Student: What is the target, and where does the binder sit on it?

Tutor: It is a transcriptional regulator from Spirochaetaceae, possibly just one domain of it. The binder, a nanobody, is modelled against a patch of strands and neighboring helices, mainly through its third binding loop, CDR3. Every structure and binding outcome here is a computational prediction rather than a measurement.

Student: Here is the target: MVQRFYFIEENEEIAGVYMDREIAREEAVYLKEDHPLDHFKLYSLTMAELENYPDEFDFAEDAGLVQHI

And the starting nanobody: QVQLQESGGGLVQAGGSLRLSCAASGNTFIINIMGWYRQAPGKERELVASITSGGSTNYADSVKGRFTISRDNAKNTVYLQMNSLKPEDTAVYYCAADTVYDRATGSLIRPTADYWGQGTQVTVSS

Predicted complex (target, then binder):
Amino acid sequence: MVQRFYFIEENEEIAGVYMDREIAREEAVYLKEDHPLDHFKLYSLTMAELENYPDEFDFAEDAGLVQHI
Amino acid sequence: QVQLQESGGGLVQAGGSLRLSCAASGNTFIINIMGWYRQAPGKERELVASITSGGSTNYADSVKGRFTISRDNAKNTVYLQMNSLKPEDTAVYYCAADTVYDRATGSLIRPTADYWGQGTQVTVSS
Repeated sequence: MVQRFYFIEENEEIAGVYMDREIAREEAVYLKEDHPLDHFKLYSLTMAELENYPDEFDFAEDAGLVQHI
Repeated sequence: QVQLQESGGGLVQAGGSLRLSCAASGNTFIINIMGWYRQAPGKERELVASITSGGSTNYADSVKGRFTISRDNAKNTVYLQMNSLKPEDTAVYYCAADTVYDRATGSLIRPTADYWGQGTQVTVSS
């Protein structure tokens, strides 16, 4: 299985990372309800792709989902 | 909670042009990528073009240089401008939208998207 990480971006800054697509979608709906004027995006990266995205990697590492090798 | 409505299909002679439109309604703030797939009789559905909410585009090799995807963020509508049409472009064209895309590729994650239109027939005669 390909490991995939789902990111929520709020006003062009990373606001969350998740490993489950449906959890990420549900959280984005809740965040939009709480912050209706903010702009939200959902996107994903695989573990292999994440190595080329240092800001996303660092966010996921701070969240305890990945480790530096 | 998202509905997609295609328009603009039809019959056109080879070398001609068509413009497809797809309007999204409902909870459109959760849509982060929209695109067009097509399916010809006896073939698998294939991605034609996609565009992310940030404006990044992706095209199938078979349509590069001939088709242009664009979008109107205020209307939650995407367009597919199809120029230099060939008989092999004949297919049912489906609008698709998804909540999540792969940022590295700019593409839908799965062979199927979360939301689909009903399809519009494009027929290119020789």

Numbering runs sequentially along each chain, with no antibody scheme. The first variant changes the binder's asparagine 32 to proline, serine 53 to asparagine and arginine 110 to glycine. What happens?

Tutor: Asn32 in CDR1 grazes target Phe40, Lys41 and Leu42, Ser53 in CDR2 grazes that same lysine, and Arg110 in CDR3 lies near the like-charged target Arg21. Computed binding stays about level, so the start remains our best design so far, the incumbent. Pro32 brushes only target Leu42, and the other two make no lasting contact. Any relief from charge repulsion may be offset by the other changes.

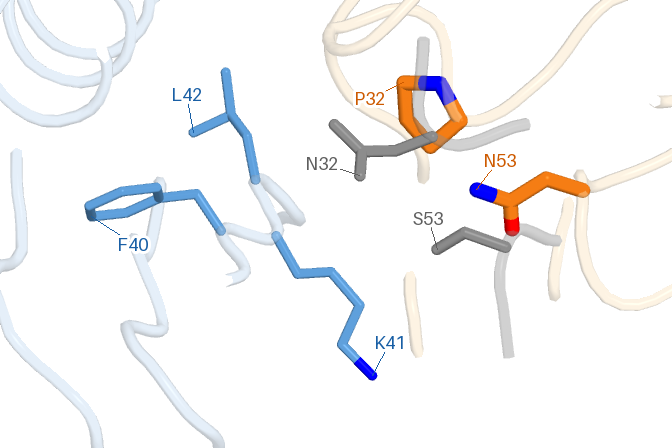
Asparagine 32 to proline and serine 53 to asparagine, with old side chains gray, new ones orange, and target Phe40, Lys41 and Leu42 blue. The close-ups each come from a single predicted structure, whose polar contacts are dashed; the description keeps to bonds found in a majority of the models.

Student: What about asparagine 32 to arginine, tyrosine 101 to glutamate and aspartate 102 to asparagine?

Tutor: Beyond Asn32's light contacts, Tyr101 rests on target Tyr43 and hydrogen-bonds through its backbone to target Ser44, while Asp102 forms a salt bridge with target Arg4. This combination is predicted to impair binding severely. No reliable bound arrangement emerges, perhaps because aromatic packing and a charge pair disappear together.

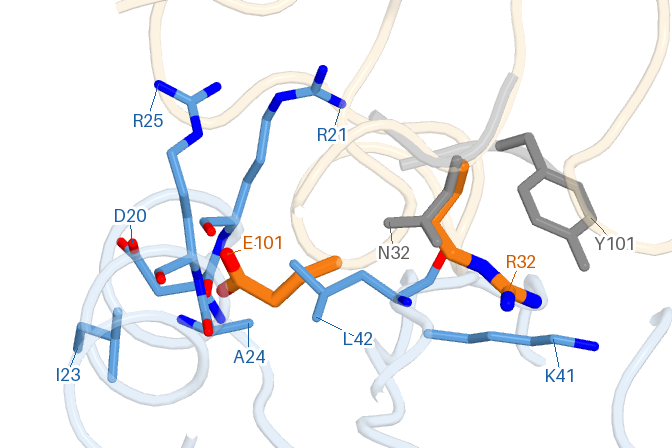
Asparagine 32 to arginine and tyrosine 101 to glutamate, overlaid on the earlier pose, with target Arg21, Arg25, Lys41 and Leu42.

Student: And threonine 99 to serine?

Tutor: Thr99, in CDR3, lies against target Arg25. Computed binding goes up, making this the incumbent. Ser99 keeps that contact, so the contacts don't explain the gain; possibly the hydroxyl fits more easily without threonine's methyl group.

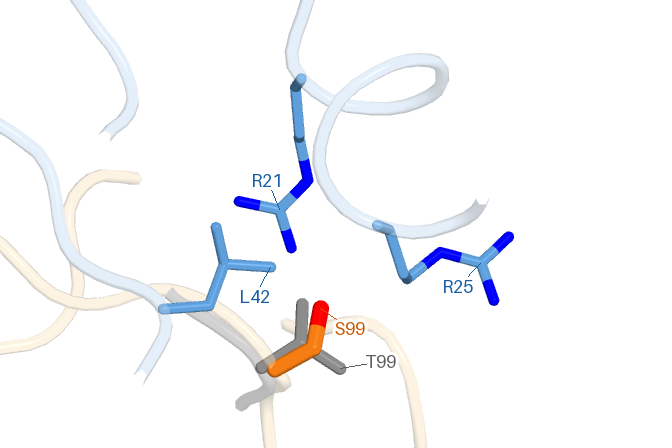
Threonine 99 to serine, beside target Arg21, Arg25 and Leu42.

Student: What does isoleucine 30 to aspartate do?

Tutor: Ile30, in CDR1, skims target Arg25 and Val29. Predicted binding hardly moves, and the incumbent stays. Asp30 gains a salt bridge to that arginine, and binder Phe29 a backbone hydrogen bond to target Lys32. The cost of stripping water from the new charge may cancel these gains.

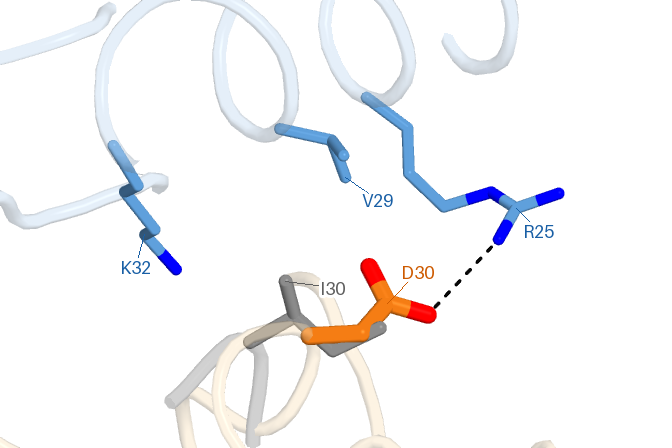
Isoleucine 30 to aspartate, near target Arg25, Val29 and Lys32.

Student: How about alanine 104 to glycine with isoleucine 109 to proline?

Tutor: Both are in CDR3, Ala104 against target Glu49 and Tyr53, and Ile109 against target Arg4. The pair is expected to hurt. Gly104 keeps only glancing contacts, Pro109 leaves the arginine, and binder Tyr101 loses a hydrogen bond to target Ser44. The loop may be distorted, though either change could be responsible.

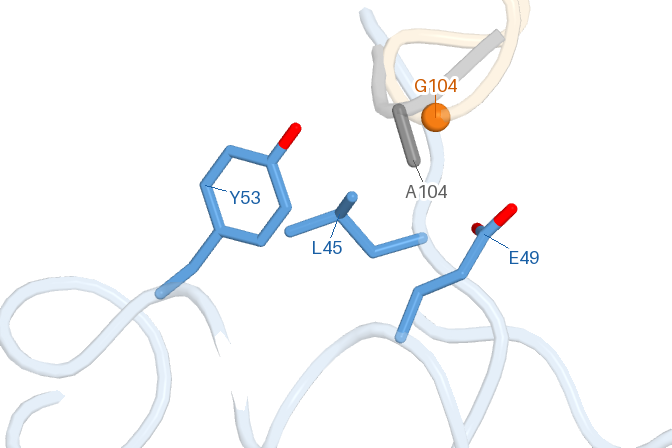
Alanine 104 to glycine, beside target Leu45, Glu49 and Tyr53.

Student: Take isoleucine 30 to valine, isoleucine 109 to phenylalanine and arginine 110 to glutamate.

Tutor: The old residues respectively skim target Arg25 and Val29, lean on target Arg4, and approach target Arg21. This variant is less likely to bind, by the model. Val30 and Glu110 barely reach the target, Phe109 has no stable contact, and binder Ser99 comes off target Arg25. Reversing the charge apparently cannot make up for lost packing.

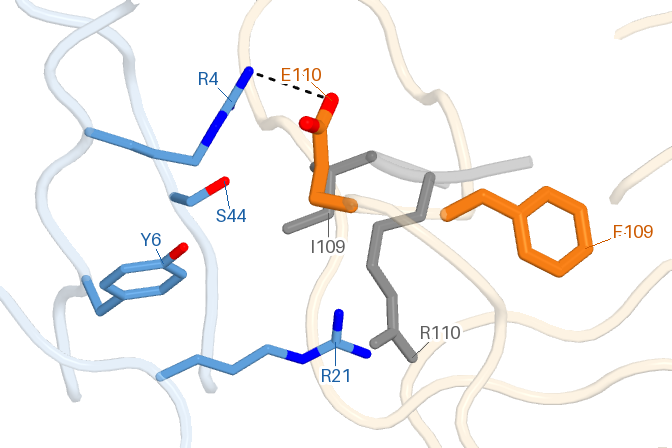
Isoleucine 109 to phenylalanine and arginine 110 to glutamate, with target Arg4, Tyr6, Arg21 and Ser44.

Student: What happens with valine 100 to glutamate?

Tutor: Val100, in CDR3, nestles among target Tyr6, Arg21, Leu42, Tyr43 and Ser44. Computed binding is essentially unchanged, so valine stays. Glu100 forms a salt bridge with target Arg21, which also gains a hydrogen bond from binder Ser99, but packing against target Tyr43 and Ser44 is lost. It looks like an even trade.

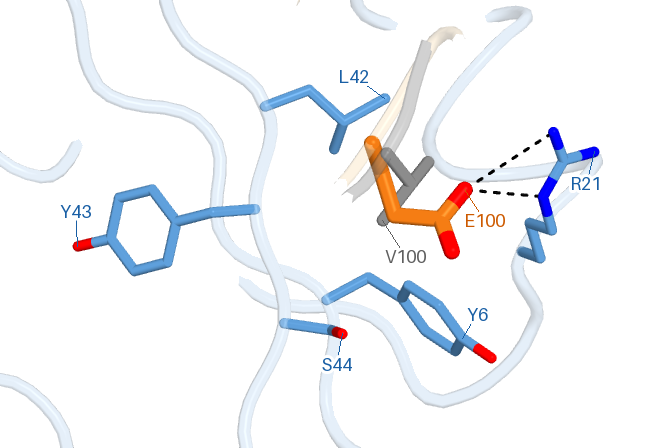
Valine 100 to glutamate, among target Tyr6, Arg21, Leu42, Tyr43 and Ser44.

Student: And valine 100 to isoleucine, in that same niche?

Tutor: Computed binding goes down. Ile100 keeps valine's neighbors except target Ser44. Since the longer, flexible glutamate is tolerated, the difficulty may be extra bulk on a side chain that branches near the backbone.

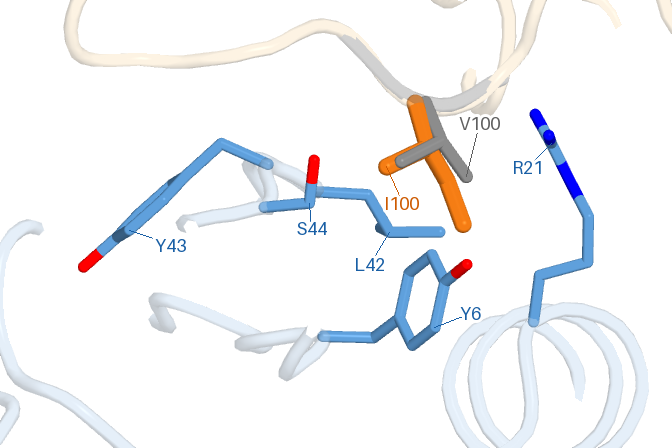
Valine 100 to isoleucine, among target Tyr6, Arg21, Leu42, Tyr43 and Ser44.

Student: What about aspartate 102 to valine?

Tutor: Asp102 pairs with target Arg4 but also sits near the negatively charged target Glu49. The change is predicted to impair binding. Val102 merely brushes those residues and target Ser44, suggesting that the salt bridge is worth more than the repulsion costs.

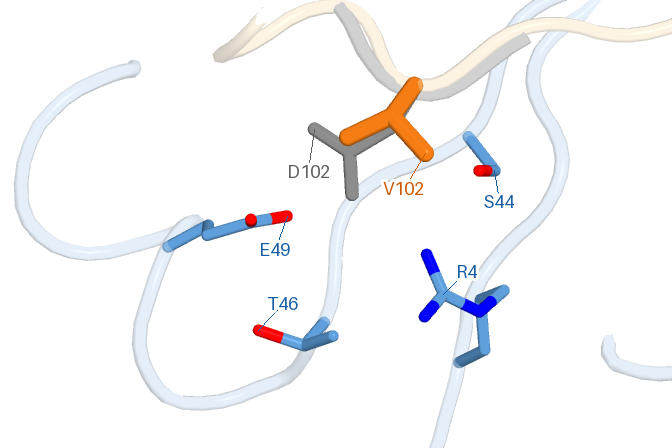
Aspartate 102 to valine, near target Arg4, Ser44, Thr46 and Glu49.

Student: How does aspartate 98 to glycine fare with tyrosine 115 to arginine?

Tutor: At opposite ends of CDR3, Asp98 forms a salt bridge with target Arg21 and Tyr115 lightly touches target Arg25. Computed binding drops sharply, and the model cannot place the binder with confidence. Removing an acid and adding a positive charge probably suits these arginines poorly.

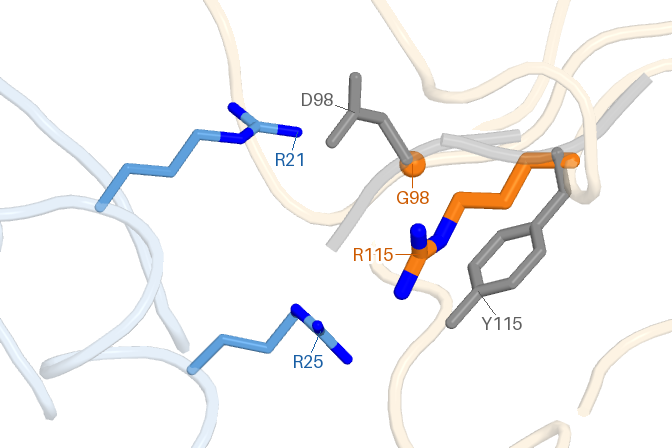
Aspartate 98 to glycine and tyrosine 115 to arginine, overlaid on the earlier pose, with target Arg21 and Arg25.

Student: And aspartate 98 to histidine with aspartate 114 to serine?

Tutor: Both aspartates pair with target Arg21, although Asp114 also lies near the like-charged target Glu22. This is expected to hurt badly. No dependable complex is predicted. The acids plausibly anchor the loop, but their separate contributions are unresolved.

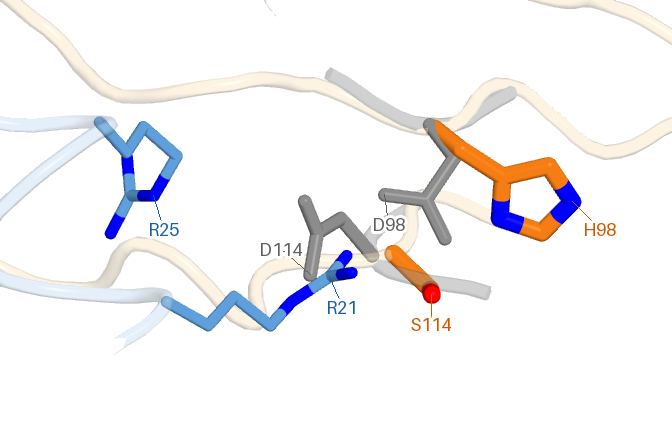
Aspartate 98 to histidine and aspartate 114 to serine, overlaid on the earlier pose, with target Arg21 and Arg25.

Student: Consider serine 99 to lysine, aspartate 102 to asparagine and arginine 110 to proline.

Tutor: Ser99 rests on target Arg25, Asp102 pairs with target Arg4, and Arg110 is near target Arg21. By the model, this variant is far less likely to bind. Its placement is uncertain, so I can only infer causes: lysine facing an arginine, a missing salt bridge, or proline constraining the loop.

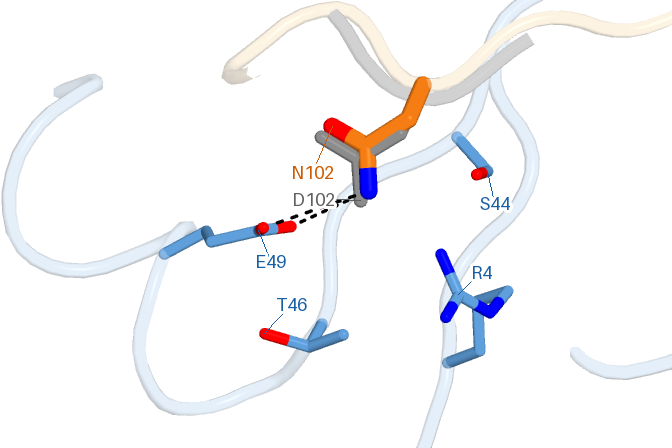
Aspartate 102 to asparagine, near target Arg4, Ser44, Thr46 and Glu49.

Student: What of alanine 104 to glycine, arginine 110 to glycine and proline 111 to glycine?

Tutor: Ala104 meets target Glu49 and Tyr53, Arg110 sits by target Arg21, and Pro111 has no regular partner. The set is predicted to improve binding and joins Ser99 in the incumbent. The glycines themselves touch little, but binder Asn32 now packs against target Leu42, and binder Arg103 gains a backbone hydrogen bond to target Tyr53. Less repulsion and more flexibility may let the loop settle, though no single change can take the credit.

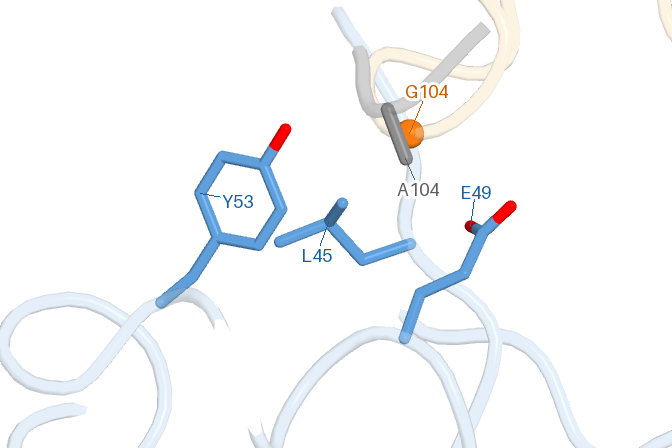
Alanine 104 to glycine, with target Leu45, Glu49 and Tyr53.

Student: From there, what does isoleucine 109 to proline do alone?

Tutor: Ile109 still leans on target Arg4. Computed binding falls steeply. Pro109 keeps that contact, but binder Asn32 loses its packing on target Lys41 and Leu42, and binder Val100 on target Arg21, even as binder Asp114 gains a salt bridge to target Arg25. Proline's restricted backbone may shift the whole loop, which would also fit the earlier variant containing it.

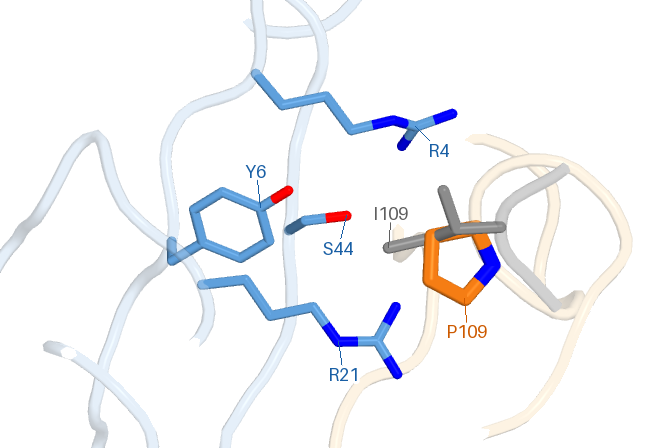
Isoleucine 109 to proline, near target Arg4, Tyr6, Arg21 and Ser44.

Student: And tyrosine 115 to glycine?

Tutor: Tyr115 only grazes target Arg25. Replacing it is expected to hurt. Gly115 makes no lasting contact, and binder Asn32, Val100 and Asp114 show the same losses and gain as with Pro109. The tyrosine may support the base of the loop.

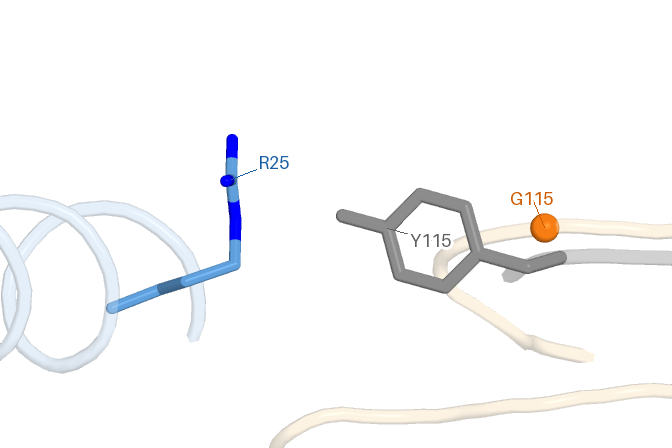
Tyrosine 115 to glycine, beside target Arg25.

Student: What about threonine 112 to glycine?

Tutor: Thr112, in CDR3, has no consistent contact with the target. The model makes this variant less likely to bind. Gly112 has no partner either, but binder Val100 slips off target Arg21 while binder Asp114 pairs with target Arg25. The effect seems indirect, perhaps from too much freedom after the glycines at 110 and 111.

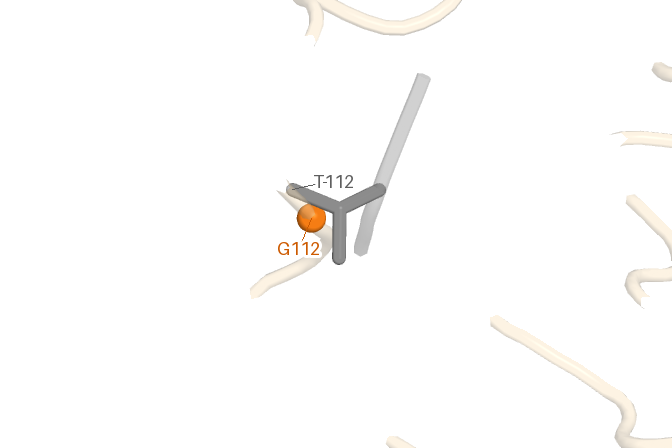
Threonine 112 to glycine, with no target residue near enough to draw.

Student: How do isoleucine 30 to valine and valine 100 to isoleucine behave together?

Tutor: Ile30 skims target Arg25 and Val29, while Val100 sits among target Tyr6, Arg21, Leu42 and Tyr43. The pair is predicted to impair binding greatly. Val30 keeps the light contacts, but Ile100 loses target Arg21. That agrees with isoleucine fitting poorly there, though the contacts don't account for so large a drop.

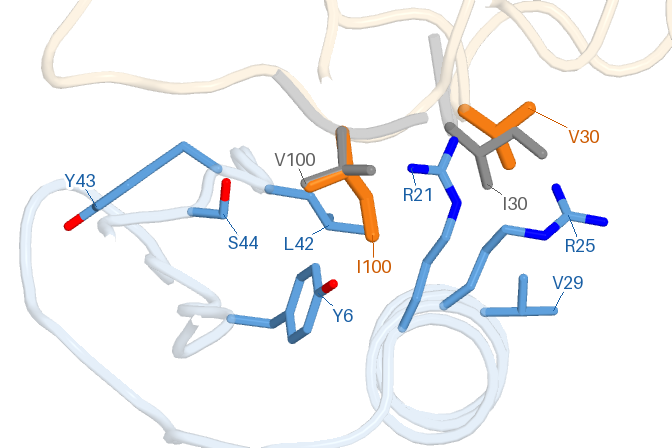
Isoleucine 30 to valine and valine 100 to isoleucine, with target Tyr6, Arg21, Arg25, Val29, Leu42 and Tyr43.

Student: And tyrosine 101 to tryptophan?

Tutor: Tyr101 lies against target Tyr43, its backbone hydrogen-bonded to target Ser44. Computed binding goes down. Trp101 preserves those contacts, and binder Ser99 and Asp114 gain polar links to target Arg25, but binder Asn32 no longer packs against target Lys41 and Leu42. The larger ring may nudge CDR1 away from that strand.

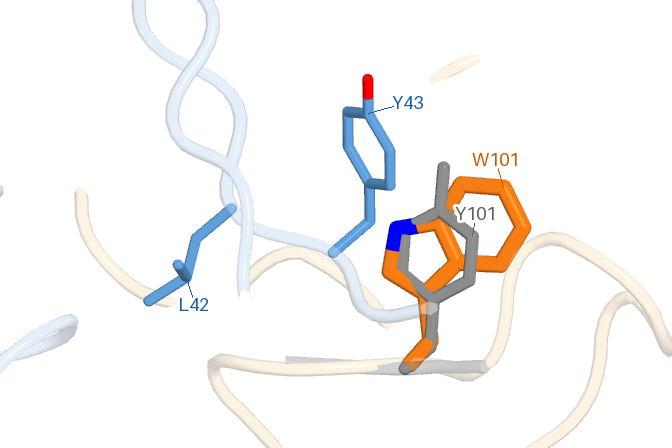
Tyrosine 101 to tryptophan, beside target Leu42 and Tyr43.

Student: What happens with serine 53 to glutamine and leucine 108 to phenylalanine?

Tutor: Ser53 just reaches target Lys41, and Leu108, in CDR3, makes no stable contact. Together the changes are expected to help, and this becomes the incumbent. Gln53 hydrogen-bonds to target His39, while target Arg25 gains a hydrogen bond from binder Ser99 and a salt bridge from binder Asp114. Glutamine's longer reach is a plausible reason, but Phe108, though without a target partner, could act through loop shape.

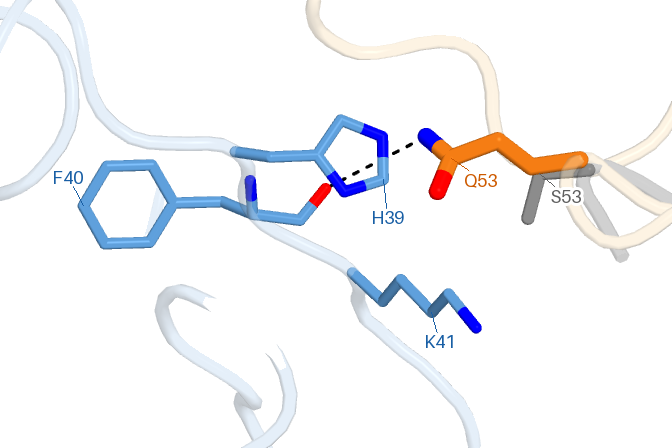
Serine 53 to glutamine, near target His39, Phe40 and Lys41.

Student: Which design comes out best overall?

Tutor: That incumbent, which by the model is far more likely to bind than the start. It carries Gln53, Ser99, Gly104, Phe108, Gly110 and Gly111, and its interface is predicted with confidence.

Its sequence is: QVQLQESGGGLVQAGGSLRLSCAASGNTFIINIMGWYRQAPGKERELVASITQGGSTNYADSVKGRFTISRDNAKNTVYLQMNSLKPEDTAVYYCAADSVYDRGTGSFIGGTADYWGQGTQVTVSS

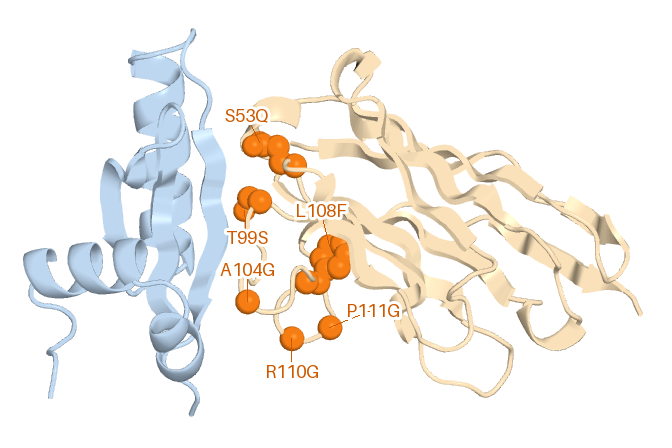
The whole final complex, with the target pale blue, the binder pale orange, and side chains that differ from the start as orange spheres.

Student: So what does this target want from a binder?

Tutor: The predictions favor a CDR3 whose backbone pairs with target Ser44 through binder Tyr101 and Arg103, both resting on target Tyr43. Arg103 also forms salt bridges with target Glu9 and Glu56, and binder Phe29 covers target Val29 and Lys32, though no variant tests either position. A compact valine suits binder position 100, with glutamate tolerated, and tyrosine is preferred to tryptophan at 101.

They also favor acids facing the target's arginines: binder Asp98 and Asp114 at target Arg21, Asp114 again at target Arg25, and Asp102 at target Arg4, where binder Ile109 adds packing. Polar binder residues complete the interface, with small Ser99 against target Arg25, Asn32 against target Lys41 and Leu42, and Gln53 reaching target His39.

In the binder, the predictions argue against removing those acids, adding positive charge near the target's arginines, or placing isoleucine at 100 or proline at 109. Glycines are favored as a group at 104, 110 and 111 but disfavored at 112 and 115, so even residues that scarcely touch the target need care.